# Side-chain replacements in a minibinder against a Clostridium homeodomain-like protein

The target was a homeodomain-like domain-containing protein from Clostridium.

Target sequence: MYKFEREKEKYKQEEIHFIYEVGSMVATKKKVEEICEECSISRRTYFYWKKRFKAEIKEVKRDEILEIKDSVISNIHEYVNSSNSKQREKGTDMFIKLYGSEGFKEELTDNTAKEELDVEAILRELGL

Starting minibinder sequence: SEEEDEEDEEEEEAEAEEEEMLRKLRAQRRRLQNALAAVEDDEDDEEDVRILRPLLRIVRAIIRQAQ

The two are predicted to dock like this:
């Protein structure tokens, strides 16, 4: 639950709709003009509300970004745990590349039992 | 000939699963590209970029390898 939702009565319905729409732009590719049209506001009001509701918008945006992160990690986890041996190999390759890309190569190369790695625990430690 | 039929079915399943994986990865690549573009327009984007950029780099690399 977002912090601003605890005090919904502070906001007009149009303002709540705007906060969600602008915060969700990281997951949707809407233009300023499309949002203005949906919310029935001018471009001047758009930029005023974007500044006024910056904190609320940031809260929604962060949640969308973390959802994207969770989706990518879930995909890798699915392939690592697949009953199909080719899918397990691809999932393991994705995990190794994710691990190396985050600058954790040295830990991975020190671990000689790569096939016994607890992928979920490692991803949790990396914050991914 | 029965063993050949089983191998053909396993290959078809593996190919279908790889195609599905590629489709999911390409959708994730596009989603990450859009999210990163949206974040780079904001003043407080450093933490968000730190989350998104490595993910995009990894997804691109896996797609390149699988093609």
């Amino acid at each position: 639950m977002y912090k601003f939702e605890r005090e919904k009565e502070k906001y007009k319905q149009e303002e709540i709709h705007f906060i969600y729409e602008v915060g969700s732009m990281v997951a949707t590719k809407k233009k300023v003009e499309e949002i203005c049209e949906e919310c029935s506001i001018s471009r001047r009001t758009y930029f005023y509300w974007k500044k006024r509701f910056k904190a609320e918008i940031k809260e929604v945006k962060r949640d969308e970004i973390l959802e994207i992160k969770d989706s990518v990690i879930s995909n890798i986890h699915e392939y690592v745990n697949s009953s199909n041996s080719k899918q397990r190999e691809k999932g393991t390759d994705m995990f190794i590349k994710l691990y190396g890309s985050e600058g954790f190569k040295e830990e991975l190369t020190d671990n000689t039992a790569k096939e016994e790695l607890d992928v979920e625990a490692i991803l949790r430690e990396l914050g991914l | 000939s029965e063993e050949e039929d089983e191998e053909d079915e396993e290959e078809e399943e593996a190919e279908a699963e790889e195609e599905e994986m590629l489709r999911k990865l390409r959708a994730q690549r596009r989603r990450l590209q859009n999210a990163l573009a949206a974040v780079e327009d904001d003043e407080d984007d450093e933490e968000d970029v730190r989350i998104l950029r490595p993910l995009l780099r990894i997804v691109r690399a896996i797609i390149r390898q699988a093609q």

All structures and effects on binding described here were computed by structure prediction, and none was measured in the laboratory.

## E47W

The replacement E47W, in the binder's second helix, was predicted to weaken binding. The glutamate had formed a salt bridge with target R62, whereas tryptophan lay against R62, I65 and L66. The added nonpolar contact apparently did not compensate for the lost charge pairing.

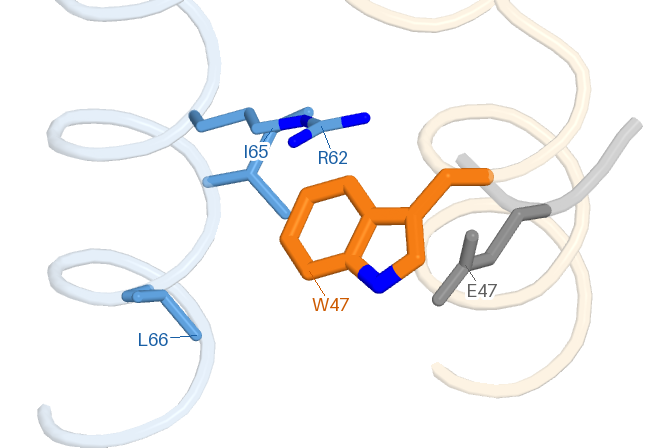
E47W beside target R62, I65 and L66, with the old side chain in gray, the new one in orange and target residues in blue. Dashes in these pictures mark polar contacts in a single prediction; a bond that most other predictions lack is treated as absent in the text.

## L32Q/Q65E

Predicted affinity decreased sharply with L32Q/Q65E. Binder L32, in the first helix, had rested on target I68, and binder Q65, in the second, had hydrogen-bonded to target K97. The candidate could not be placed reliably on the target. A polar amide may have suited I68 poorly, but the two effects could not be separated.

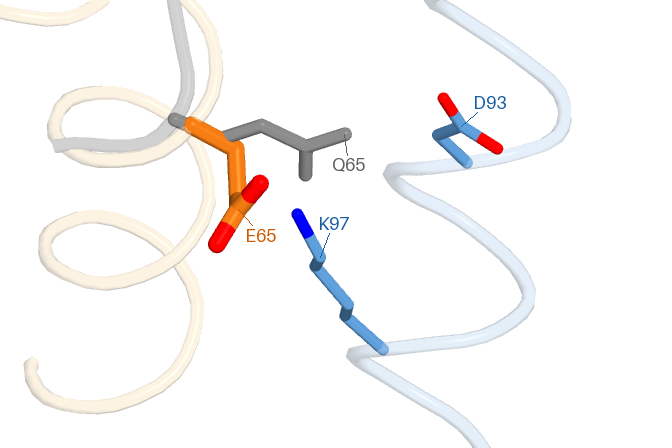
Q65E near target D93 and K97, with the candidate laid onto the earlier design's pose.

## E47M/I58Y

The second-helix pair E47M/I58Y was predicted to be severely damaging. It removed the salt bridge from binder E47 to target R62 and put a larger, hydroxyl-bearing ring where binder I58 had met target L98. No dependable binding mode emerged, and either lost charge or crowding could have contributed.

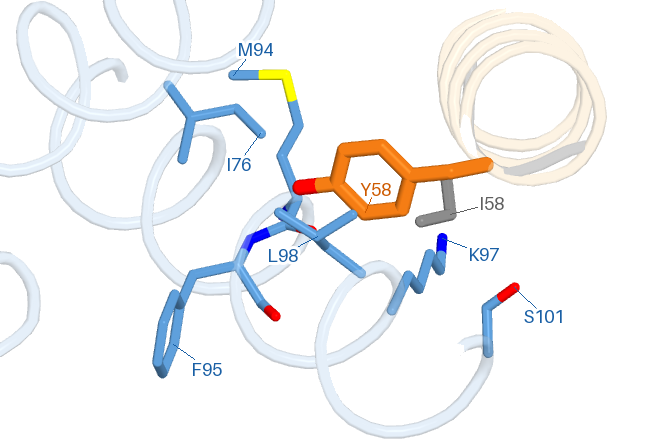
I58Y among target I76, M94, F95, K97, L98 and S101, with the candidate laid onto the earlier design's pose.

## L52T/R57L

L52T/R57L, also in the second helix, was predicted to impair binding. Binder L52 had packed against target I65, while binder R57 had no persistent partner. The shorter, more polar threonine may have covered I65 less well, although the candidate's pose was uncertain and neither replacement was tested alone.

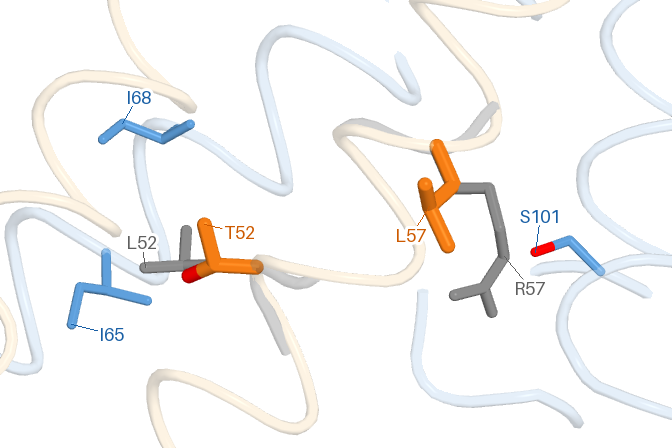
L52T and R57L with target I65, I68 and S101, the candidate laid onto the earlier design's pose.

## Q28M/E47Q

With Q28M/E47Q, predicted affinity decreased. Binder Q28, in the first helix, had hydrogen-bonded to the backbone of target S71 and touched V72; methionine met V72 and N75 without that bond. Binder Q47 stayed against target R62 but could not form a salt bridge. Each position thus gave up a polar interaction, and either loss may have mattered.

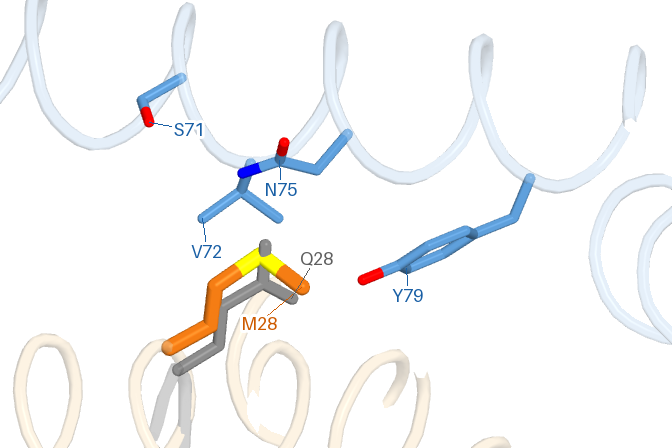
Q28M beside target S71, V72, N75 and Y79.

## D48N

D48N, in the second helix, was predicted to strengthen binding and was carried forward. Asparagine kept the aspartate's contact with target I65 but lost its salt bridge to R62. Elsewhere, binder M21 and L25 gained contact with target E78 and Y79 respectively, and binder R31 hydrogen-bonded to target S71, while binder Q28 lost its bond to that residue's backbone. A neutral amide may have been easier to accommodate against the hydrophobic I65.

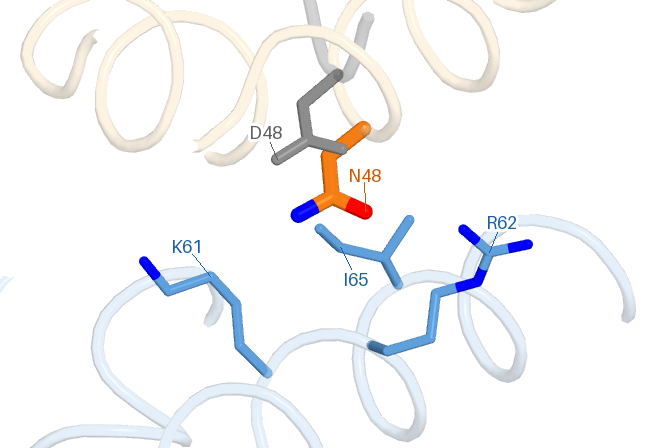
D48N beside target K61, R62 and I65.

## E47Y

Added to the D48N design, E47Y was predicted to weaken binding greatly. Binder E47 had no stable contact in this background, and tyrosine only grazed target R62. The binder shifted, forming contacts with target N84, K90 and the S71 backbone but losing those gained with D48N. Since no steady salt bridge was broken, the local contacts did not explain the size of the effect.

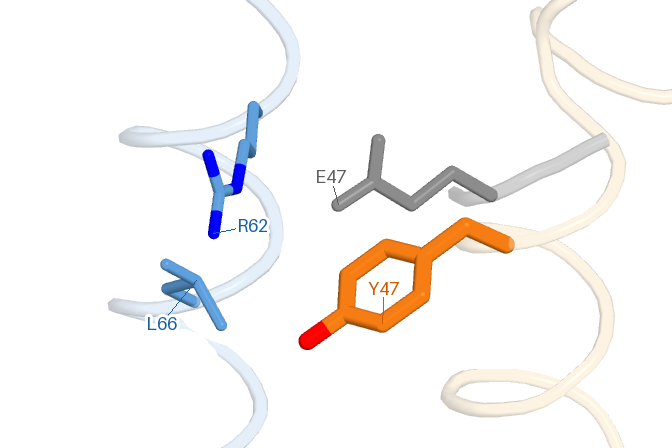
E47Y near target R62 and L66.

## Q28N

Q28N was predicted to be advantageous, making D48N/Q28N the best design so far. Glutamine had hydrogen-bonded to target S71; the shorter asparagine bonded to both S71 and N75 while remaining against V72. Binder A14 and M21 also reached target Q87, although binder R31 lost its bond to S71 and some packing on target V26 and V72 was rearranged or lost. The shorter amide probably fitted the spacing of these polar neighbours better.

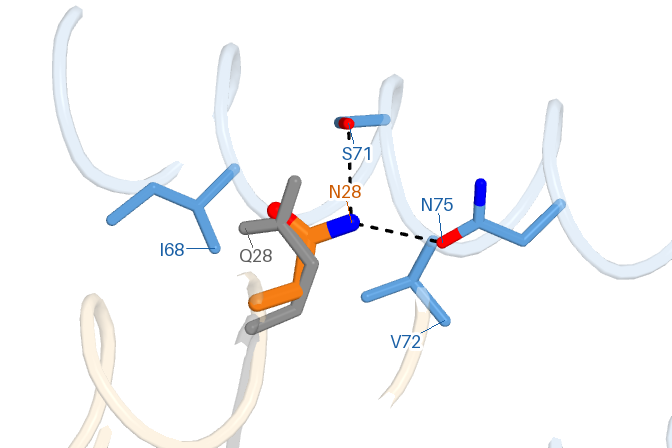
Q28N beside target I68, S71, V72 and N75.

## A35K

The first-helix replacement A35K was predicted to be tolerated, with no clear gain, and was not retained. Alanine had made no consistent contact, whereas lysine lay along target V26, E64 and I68 and formed a salt bridge with E64. The cost of ordering a flexible side chain, or the loss of contact between binder E18 and target Q87, may have offset these additions.

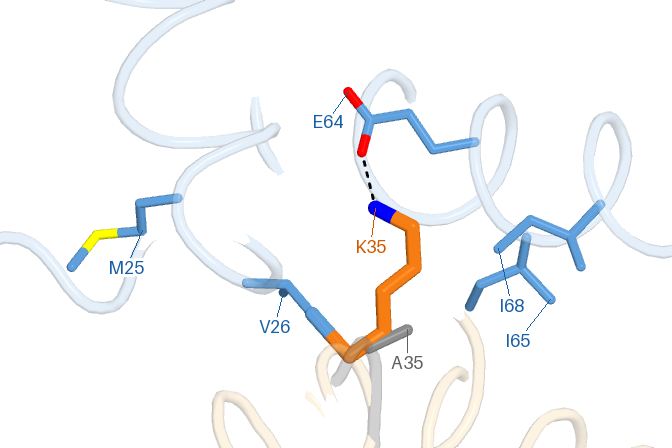
A35K among target M25, V26, E64, I65 and I68.

## D44L

In the loop between the binder's helices, D44L was predicted to be highly damaging. Aspartate had formed a salt bridge with target K54, while leucine met target I65 in an altered pose. Far from the loop, binder E18 lost its hold on target Y79, and binder A14 its backbone bond to Q87. The loop's charge pairing may therefore have helped to position the whole binder.

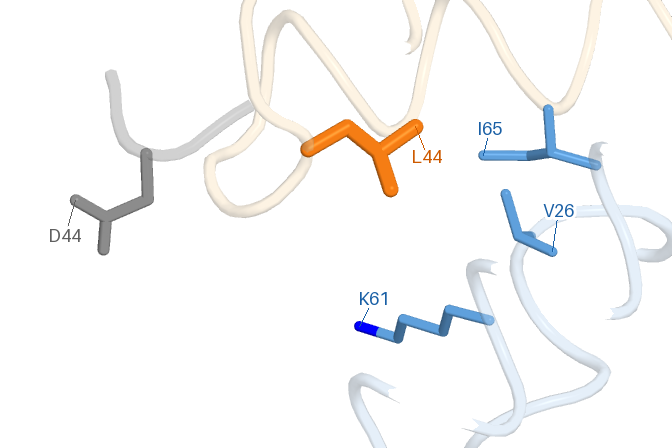
D44L with target V26, K61 and I65, the old binder laid onto the new pose.

## R50L

Predicted affinity decreased with R50L, although neither side chain at this second-helix position touched the target consistently. Binder N28 lost its hydrogen bond to target N75 and binder E18 its packing on Y79, while binder I62 gained contact with I76. The effect appeared to be indirect.

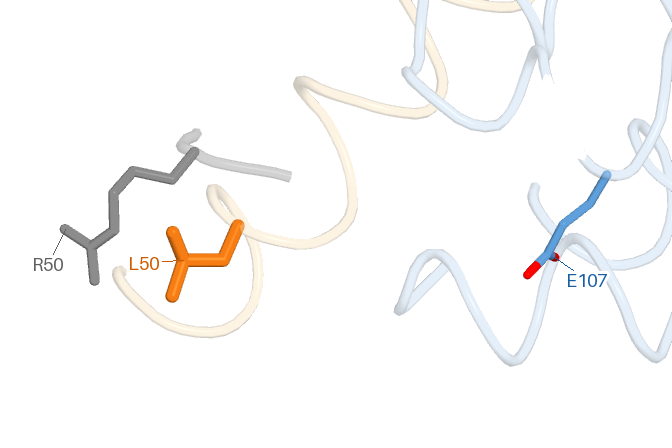
R50L shown with target E107.

## R53D

The charge reversal R53D, a turn further along the same helix, was predicted to impair binding. Neither residue had a lasting target partner. In the loop, binder D42 gained a salt bridge to target K61 as binder D45 lost its packing there, an exchange that offered no clear explanation.

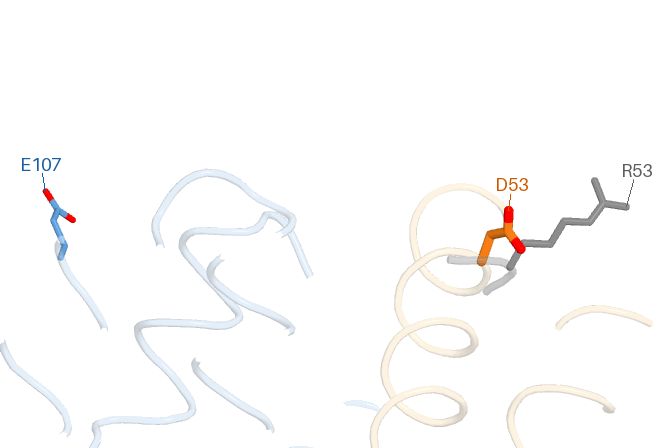
R53D shown with target E107.

## I51L

I51L left predicted affinity essentially unchanged and was not adopted on its own. Isoleucine in the second helix had only brushed target I65, and leucine settled more fully against it. The two similarly hydrophobic isomers seemed interchangeable here.

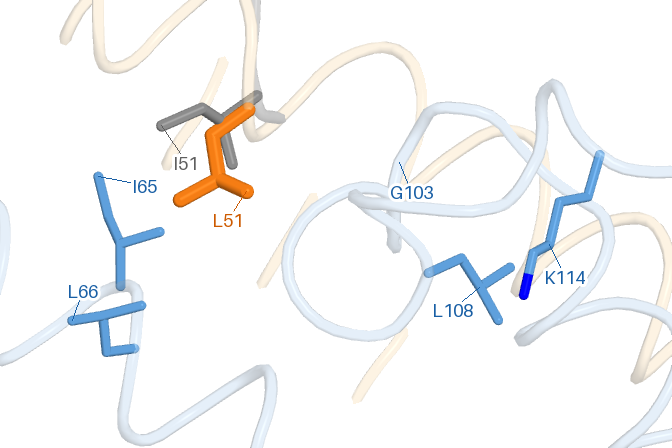
I51L with target I65, L66, G103, L108 and K114.

## N34H/I51L

N34H/I51L was predicted to improve binding, and both replacements entered the best design so far. Binder N34, in the first helix, had lacked a steady partner. Histidine lay across target V26, A27, T28 and K29 and hydrogen-bonded to the backbones of M25 and T28, while binder L51 made only glancing contacts. Binder N48 also gained a hydrogen bond to target R62, though binder E18 lost its bond to Y79.

Because I51L alone had been neutral, histidine was the likelier source of the gain. Its ring can both pack and hydrogen-bond, which plausibly suited the exposed backbone where a target helix gives way to a loop.

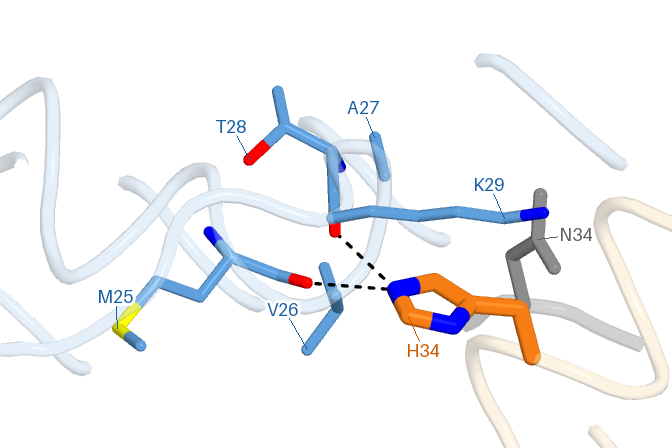
N34H against target M25, V26, A27, T28 and K29.

## R31Q

R31Q was predicted to be tolerated but brought no advantage, so arginine was kept. In the first helix, it had packed on target I68 and hydrogen-bonded to S71, both of which glutamine scarcely reached. The binder moved, gaining contacts with target N75, I76 and Y79 and losing others with S71, N84 and Q87. These changes may have roughly cancelled.

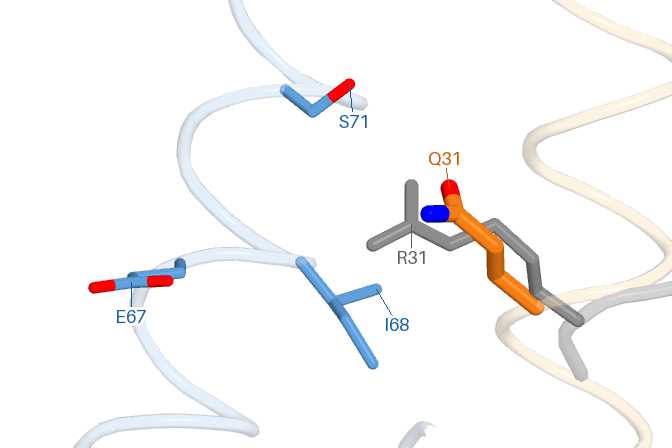
R31Q near target E67, I68 and S71.

## N48D

The reversion N48D was predicted to weaken binding and was discarded. Aspartate turned the hydrogen bond with target R62 into a salt bridge and still touched I65. Binder D42 also paired with target K61, while binder I62 lost contact with K97. The neutral amide was thus preferred in both backgrounds, possibly because partly burying a charge cost more than the salt bridge returned.

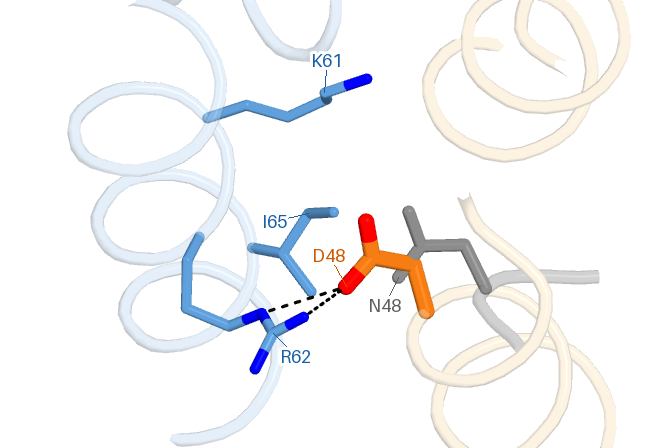
N48D beside target K61, R62 and I65.

## The final design

The best design overall carried Q28N/N34H/D48N/I51L. Its predicted binding was far stronger than that of the starting design, and its interface was modelled with confidence.

Final sequence: SEEEDEEDEEEEEAEAEEEEMLRKLRANRRRLQHALAAVEDDEDDEENVRLLRPLLRIVRAIIRQAQ

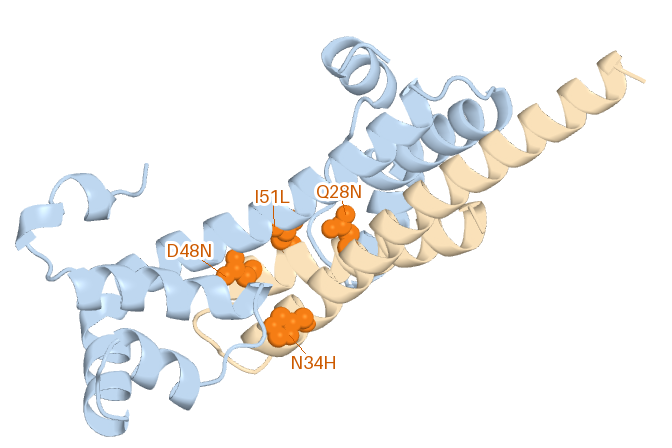
The final complex, with the target in pale blue, the binder in pale orange and side chains that differ from the start as orange spheres.

## What the predictions favor against this target

On the binder's first helix, the predictions favored a short amide at position 28, bridging target S71 and N75, and histidine at 34, against target M25 to K29. On the second, they favored neutral asparagine at 48, between target R62 and I65. Acidic residues were preferred at binder 44, facing target K54, and at 47, near R62, where every candidate lacking glutamate fared worse.

Hydrophobic packing accompanied these polar contacts: binder M21 and L25 on target Y79, L32 on I68, L52 on I65, V59 on V72, I58 on L98 and I62 on M94. Binder E18, K24, D45 and Q65 made polar contacts with target K90, E78, K61 and K97 respectively. These positions were untested or changed only in pairs, so keeping them is a cautious choice rather than an isolated preference. Binder positions 31, 35 and 51 tolerated the replacements tried.

The predictions argued against aromatic rings at binder 47, leucine at 44 and aspartate at 48, and against replacing the arginines at 50 and 53 despite their lack of steady contacts. Additional packing or a new salt bridge did not by itself increase predicted affinity; the gains were associated with modestly sized polar side chains that matched their surroundings.